# Designing a minibinder against a Bordetella DUF305 protein

The target is a DUF305 domain-containing protein from Bordetella: MPTQAQQTAAPAGGAVSAQHDKAMGELAGADKDFLENAAQSGHFEIEGSKLALEKSGNADVKTFAQKMIDEHGKVGAALAALAKQKGYDAPSGPSLMQQAKLKTLDMSDDGFDKRYAEMVGVTAHEDAVTLFRKASEEAKDPDVKAFAAKTLPALKEHLTASRALQSKVGGGK

The starting binder is: LVSEEEYRRYQERAIQRNIRQFARELGPDASPRELRAFERANREPYAEELEQYRELLRRARRSGGPPQ

Predicted starting complex, target first:
Amino acid sequence: MPTQAQQTAAPAGGAVSAQHDKAMGELAGADKDFLENAAQSGHFEIEGSKLALEKSGNADVKTFAQKMIDEHGKVGAALAALAKQKGYDAPSGPSLMQQAKLKTLDMSDDGFDKRYAEMVGVTAHEDAVTLFRKASEEAKDPDVKAFAAKTLPALKEHLTASRALQSKVGGGK
Amino acid sequence: LVSEEEYRRYQERAIQRNIRQFARELGPDASPRELRAFERANREPYAEELEQYRELLRRARRSGGPPQ
Repeated sequence: MPTQAQQTAAPAGGAVSAQHDKAMGELAGADKDFLENAAQSGHFEIEGSKLALEKSGNADVKTFAQKMIDEHGKVGAALAALAKQKGYDAPSGPSLMQQAKLKTLDMSDDGFDKRYAEMVGVTAHEDAVTLFRKASEEAKDPDVKAFAAKTLPALKEHLTASRALQSKVGGGK
Repeated sequence: LVSEEEYRRYQERAIQRNIRQFARELGPDASPRELRAFERANREPYAEELEQYRELLRRARRSGGPPQ
């Protein structure tokens, strides 16, 4: 669902939030940004894969999509619990950009499988691997860092699987 | 609080950045239909946020903002 919270009016919301960050605990701004972006990415994977189960007639796409729903569901639950432990309520849905991508994908007909494998499969997982690798190396909170490191191998496996899917549905290019 | 017009300009910059990023991600295979669908979908929540911001400004004025 759309979240206006991370789209707060840029000047006013930022000033108030900055003062209360000290009072709420120890989560660094970059670690909070990681949790926010990671949550949004997981929701994007889940919602995009639900579209695939609804719209695709391709067995390989449906098998991949079900795996994405299951595995990103588990990662998302762990992430939400970690964020809450640190005093942060992680987003419950994709970003505004990601929501627009999902609506565009939902409008696809003949090209759905190719766009799904490209957008939700390969591009999204390339971004996720980059995001989680950075946090696994640079996160300040040791629990955030450990979560990123623990999750990164599964995301790399998802990327490999998404490239294989892309080859099957898009002719390998 | 910034003016409504300044807020709207901030939103337009974000919208245009998102459209450019989407076009780059699709590359030469992007169709005009896809680009129009994305732009329409991307603008919709910003229009909703603008209306919410207008209401925020109205409340700030009622809460004793400076007389003009």

All structures and effects described here are computed predictions, not measurements, and may not reflect real binding.

## The binder's two helices

What does N18->E + R33->A in the binder do to the interaction? It is predicted to loosen it. Position 18, in the first helix, still rests on target M97, and position 33 has no steady contact either way. Binder Y46 loses target L96, though neither mutation is clearly responsible.

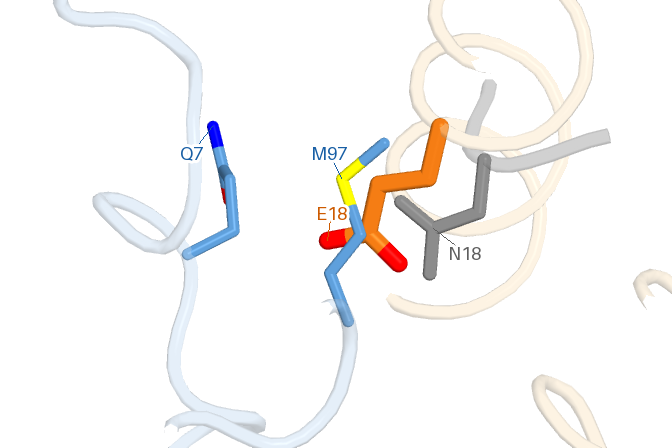
N18->E near target Q7 and M97, with the old side chain gray, the new one orange and target residues blue. Each close-up shows one of several predicted models, with close polar atoms joined by dashes; some don't hold up in repeat predictions, and the text doesn't count them.

How does F22->L + A30->G + E49->P change binding? It sharply erodes predicted binding, leaving no reliable pose. F22 lay against target K101, T104 and M119, while A30 and E49 only grazed the target. Leucine may cover that patch poorly, and proline may disrupt the second helix.

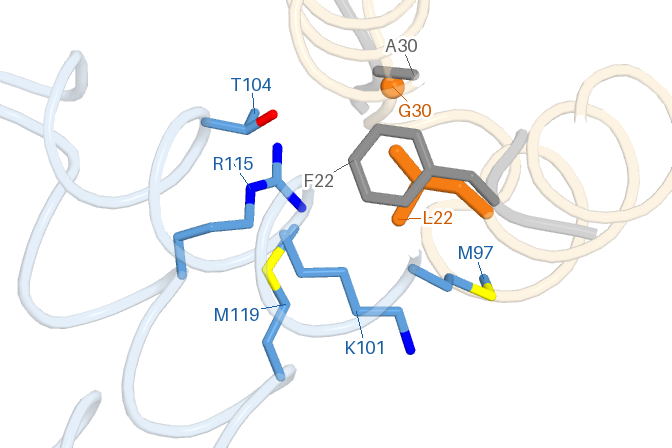
F22->L + A30->G, with target K101, T104, R115 and M119.

Gain, loss or no change from N42->T + E49->D? A predicted loss. In the second helix, T42 only brushes target A100, where asparagine packed, and the shorter D49 gives up faint contacts with target Q4 and L96. Thinner packing may be the cost.

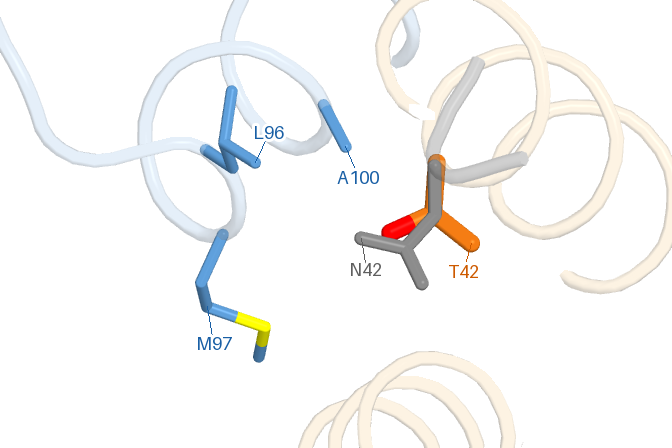
N42->T beside target L96, M97 and A100.

How would N18->D + N42->L change engagement? It strengthens modelled engagement, and this variant replaces the starting binder as the incumbent, the best design so far. D18 stays on target M97, while L42 keeps A100 and adds L96. Leucine plausibly suits these nonpolar neighbors better than an amide does, although D18 may contribute.

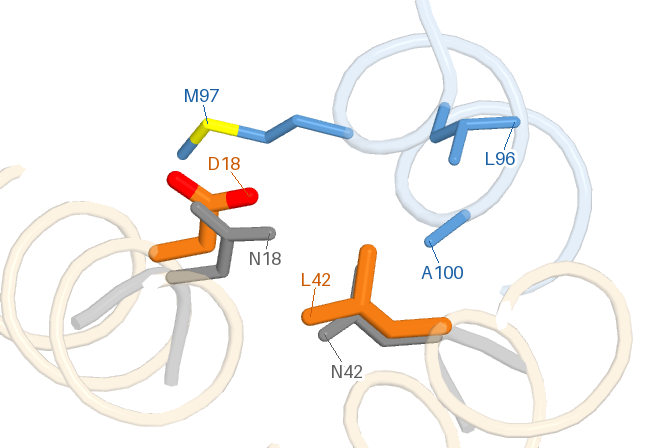
N42->L + N18->D against target L96, M97 and A100.

What happens to the interaction with Y7->E + Y10->Q + F38->H? It is expected to loosen drastically, and no dependable pose emerges. Y7 grazed target T3, Y10 lay on M1, and F38 nestled among M97, A100 and K101. Polar histidine may fit that niche badly, but three aromatic residues change at once.

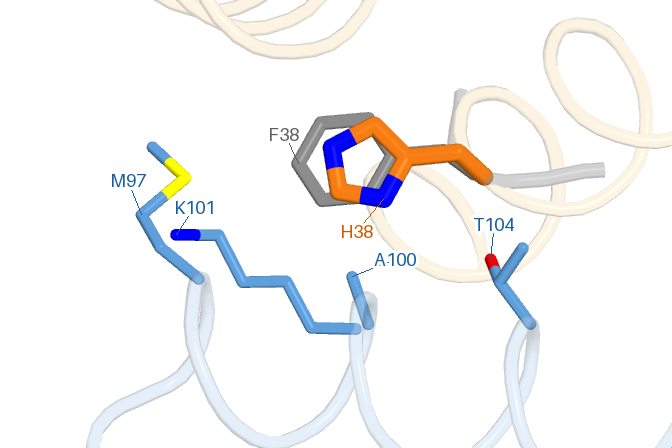
F38->H among target M97, A100, K101 and T104.

What does Y10->R + L26->M + L42->N do to binding? It erodes computed binding. M26 keeps leucine's contacts with target R115 and M119, but R10 loses M1, and N42 loses L96. This fits a preference for leucine at 42 without isolating it.

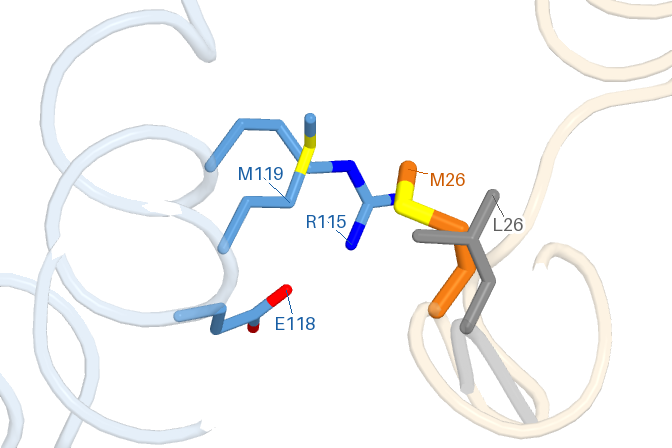
L26->M near target R115, E118 and M119.

## Along the second helix and the preceding loop

Is P45->V + E49->D a gain, a loss or neither? A predicted gain, giving a new incumbent. Proline contacted only target L96, whereas valine also reaches Q99 and K103 and restores a backbone amide hydrogen to the helix. D49 now settles on L96. The pose shifts, costing binder F22 its contact with T104, L26 its contact with M119, and D29 its backbone hydrogen bond to R115. Since D49 appeared in an earlier loss, valine seems the likelier contributor.

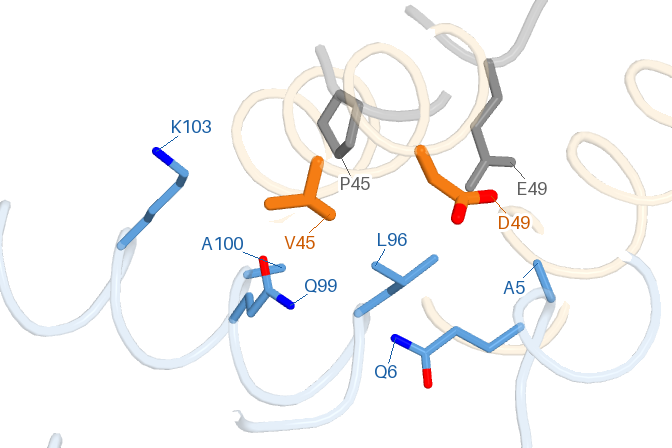
P45->V + E49->D, with target L96, Q99, A100 and K103.

How would R17->L + D29->W + Y46->Q affect engagement? It weakens it in the model. Position 17 has no steady contact either way, and W29 drops the loop's light contacts with target R115 and K173. Q46 still meets L96, perhaps less snugly than an aromatic ring. Binder E44 also loses its salt bridge to target K103.

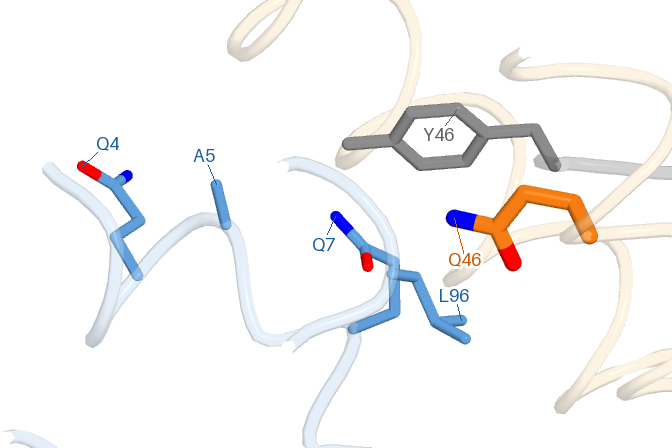
Y46->Q near target Q4, A5, Q7 and L96.

What does L26->M + R59->A do to the interaction? Nothing notable; the predicted interaction holds, and the incumbent stays. At the end of the first helix, flexible methionine adds target M119 to leucine's contact with R115. Position 59 makes no steady contact. The pose shifts and the E44 bridge to target K103 breaks, perhaps offsetting the extra packing.

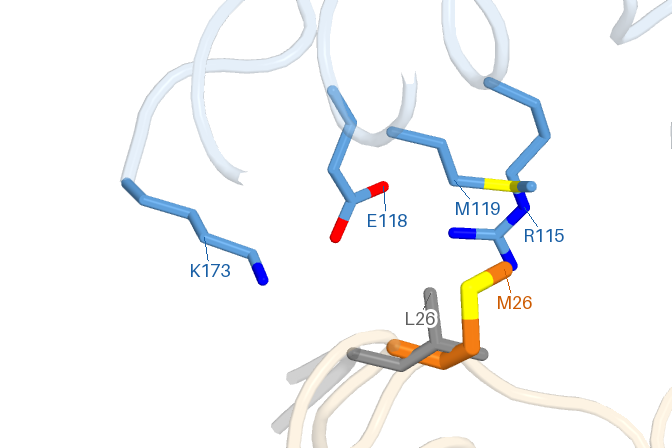
L26->M with target R115, E118, M119 and K173.

And how does L26->M + E55->A change binding? It leaves expected binding about as is, so the incumbent remains. Again M26 gains target M119, binder E44 loses K103, and the accompanying mutation has no steady target contact. An added contact need not mean a better design.

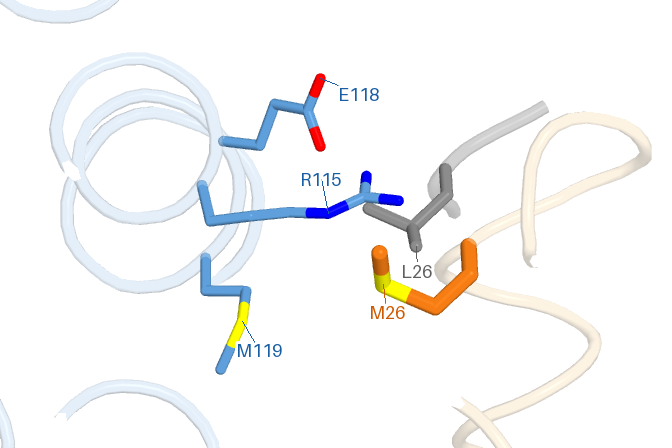
L26->M beside target R115, E118 and M119.

## Around target M97

Gain, loss or no change from F38->Y + Y53->Q? A large predicted loss. Y38 keeps target A100 and K101 but loses M97, as does binder Q21. Binder D29 gains a salt bridge to K114 and a backbone hydrogen bond to R115, to no avail. Tyrosine's hydroxyl may be unwelcome in this niche, though Y53, with no steady target contact, could be supporting the binder's fold.

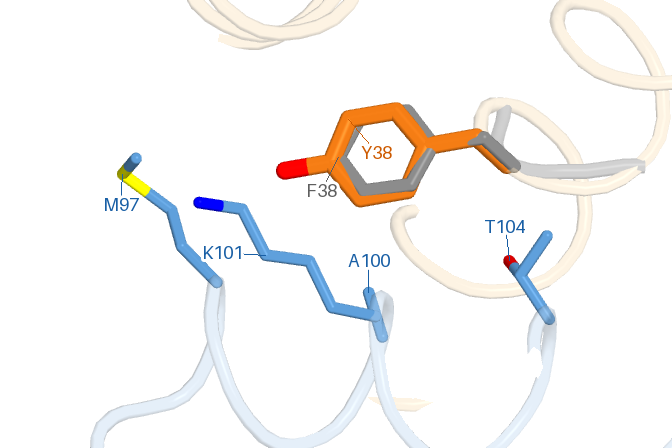
F38->Y among target M97, A100, K101 and T104.

How would V2->P + D18->E alter engagement? Modelled engagement is about unchanged, and the incumbent stays. Position 2 has no steady contact, either acid at 18 rests on target M97, and binder D29 regains its backbone hydrogen bond to R115. Position 18 apparently tolerates the extra length here.

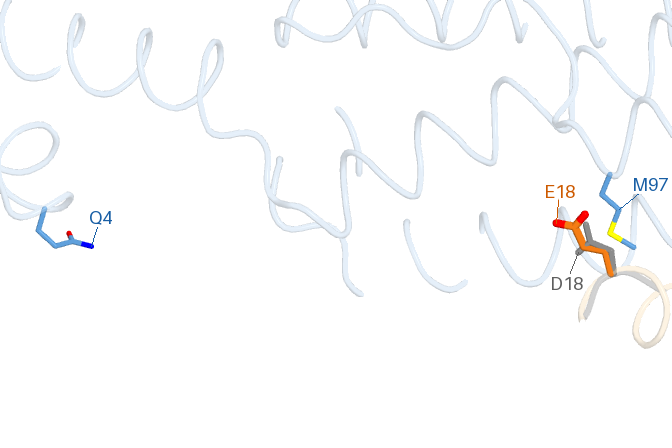
D18->E near target Q4 and M97.

What becomes of the interaction with D18->N + D49->K? It is predicted to loosen. N18 still meets target M97 and K49 still meets L96, so the contacts do not explain it. Removing two negative charges and adding a positive one may suit this lysine-bearing target face poorly.

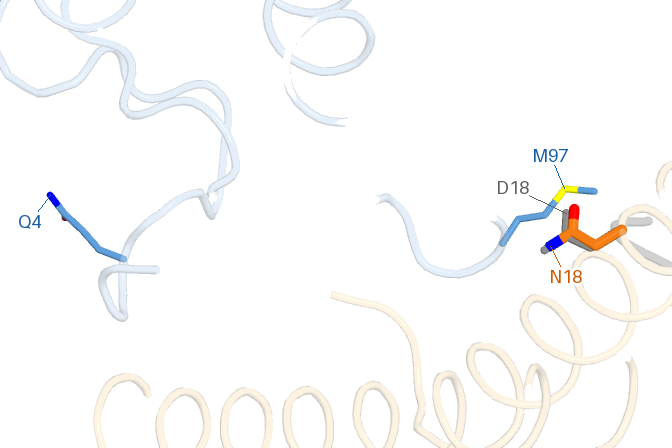
D18->N near target Q4 and M97.

## Around target K103, T104 and M107

How does L26->M + A30->G + A41->L change binding? It boosts predicted binding, and the variant becomes the incumbent. Alanine at 41 touched target A100 and K103; the larger leucine spans K103, T104 and M107. As the pose shifts, binder V45 gains A100 and E34 gains T104, while E44 loses its bridge to K103. Neither M26 nor loop residue G30 holds a steady contact, so added nonpolar packing at 41 is the likeliest explanation.

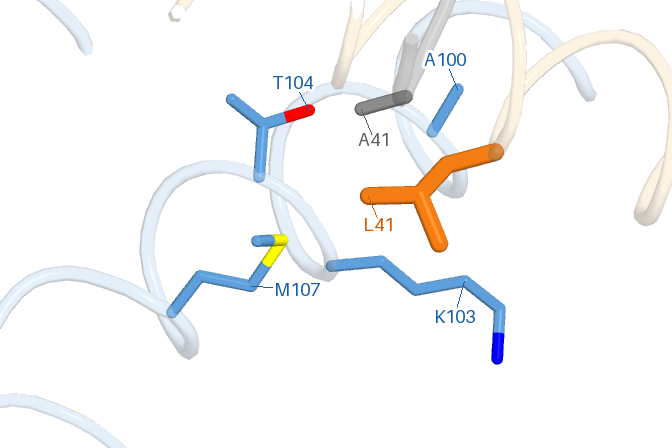
A41->L against target A100, K103, T104 and M107.

Do we gain, lose or stay level with R17->Q + F22->Q + E34->K? The prediction is a heavy loss, with no trustworthy pose. R17 rested on target Q6, F22 on K101 and M119, and E34 formed a salt bridge with R115. Losing the aromatic ring and placing lysine opposite arginine could each do harm.

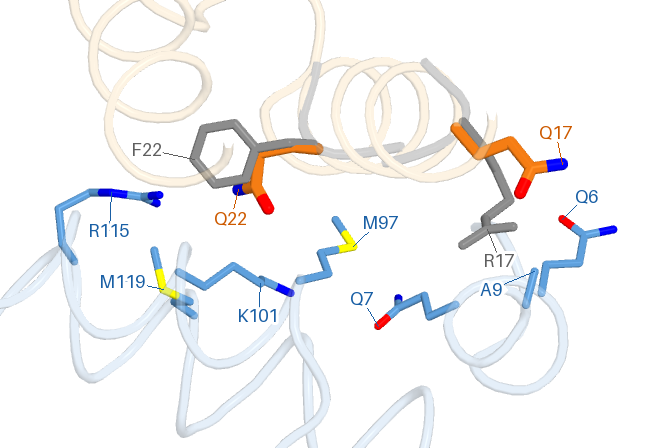
F22->Q + R17->Q laid onto the incumbent's pose, with target Q6, M97, K101 and M119.

How would R40->A + L41->A + V45->P change engagement? It greatly weakens computed engagement. A40 loses a slight touch on target M107, A41 retreats to A100 and K103, and P45 keeps only L96. In the shifted pose, binder E34 loses T104 and D49 loses L96. New contacts from binder M26 and D29 around target R115 evidently cannot replace the second helix's packing.

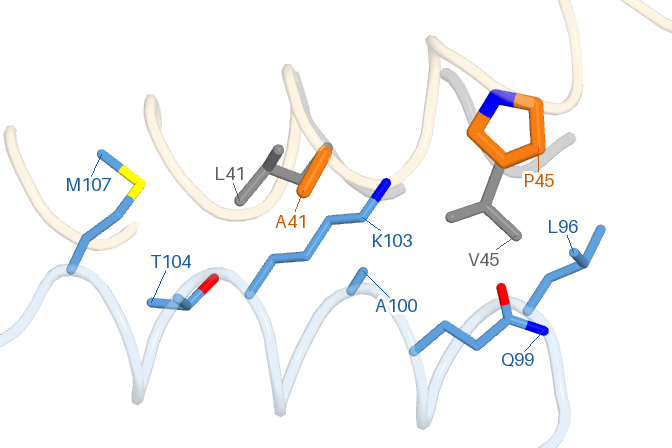
L41->A + V45->P along target L96, Q99, A100, K103, T104 and M107.

## What the target wants

The best design carries N18->D + L26->M + A30->G + A41->L + N42->L + P45->V + E49->D. It has a confidently modelled interface and is predicted to bind far better than the starting binder.

Its sequence is: LVSEEEYRRYQERAIQRDIRQFAREMGPDGSPRELRAFERLLREVYAEDLEQYRELLRRARRSGGPPQ

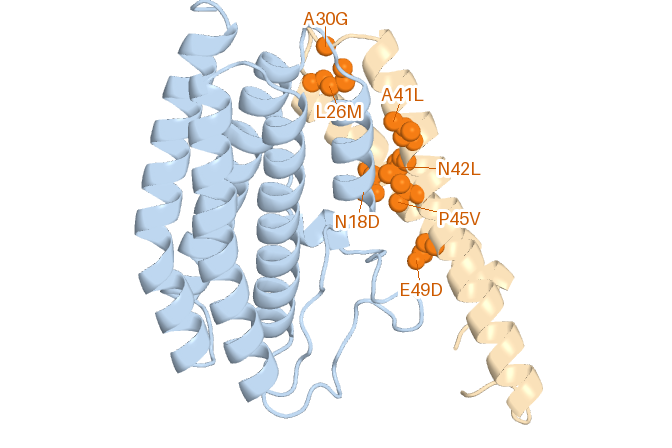
The final complex, with the target pale blue, the binder pale orange and side chains that differ from the start as orange spheres.

The predictions favor nonpolar side chains at binder positions 41, 42 and 45, here leucine, leucine and valine, covering the target helix from L96 to M107. They favor keeping phenylalanine at 38, against target M97, A100 and K101, and at 22, against K101 and M119. Every variant replacing either ring fares far worse, though always alongside other mutations.

Around this core, binder Y46 and D49 rest on target L96, while Q21 and an acid at 18 rest on M97. Binder E25 and E34 form salt bridges with target K101 and R115, whereas the E44 bridge appears dispensable.

The predictions argue against proline at 45 or 49, lysine at 34 or 49, small or polar residues in the nonpolar core, and trading that core's packing for extra contacts at the binder's loop.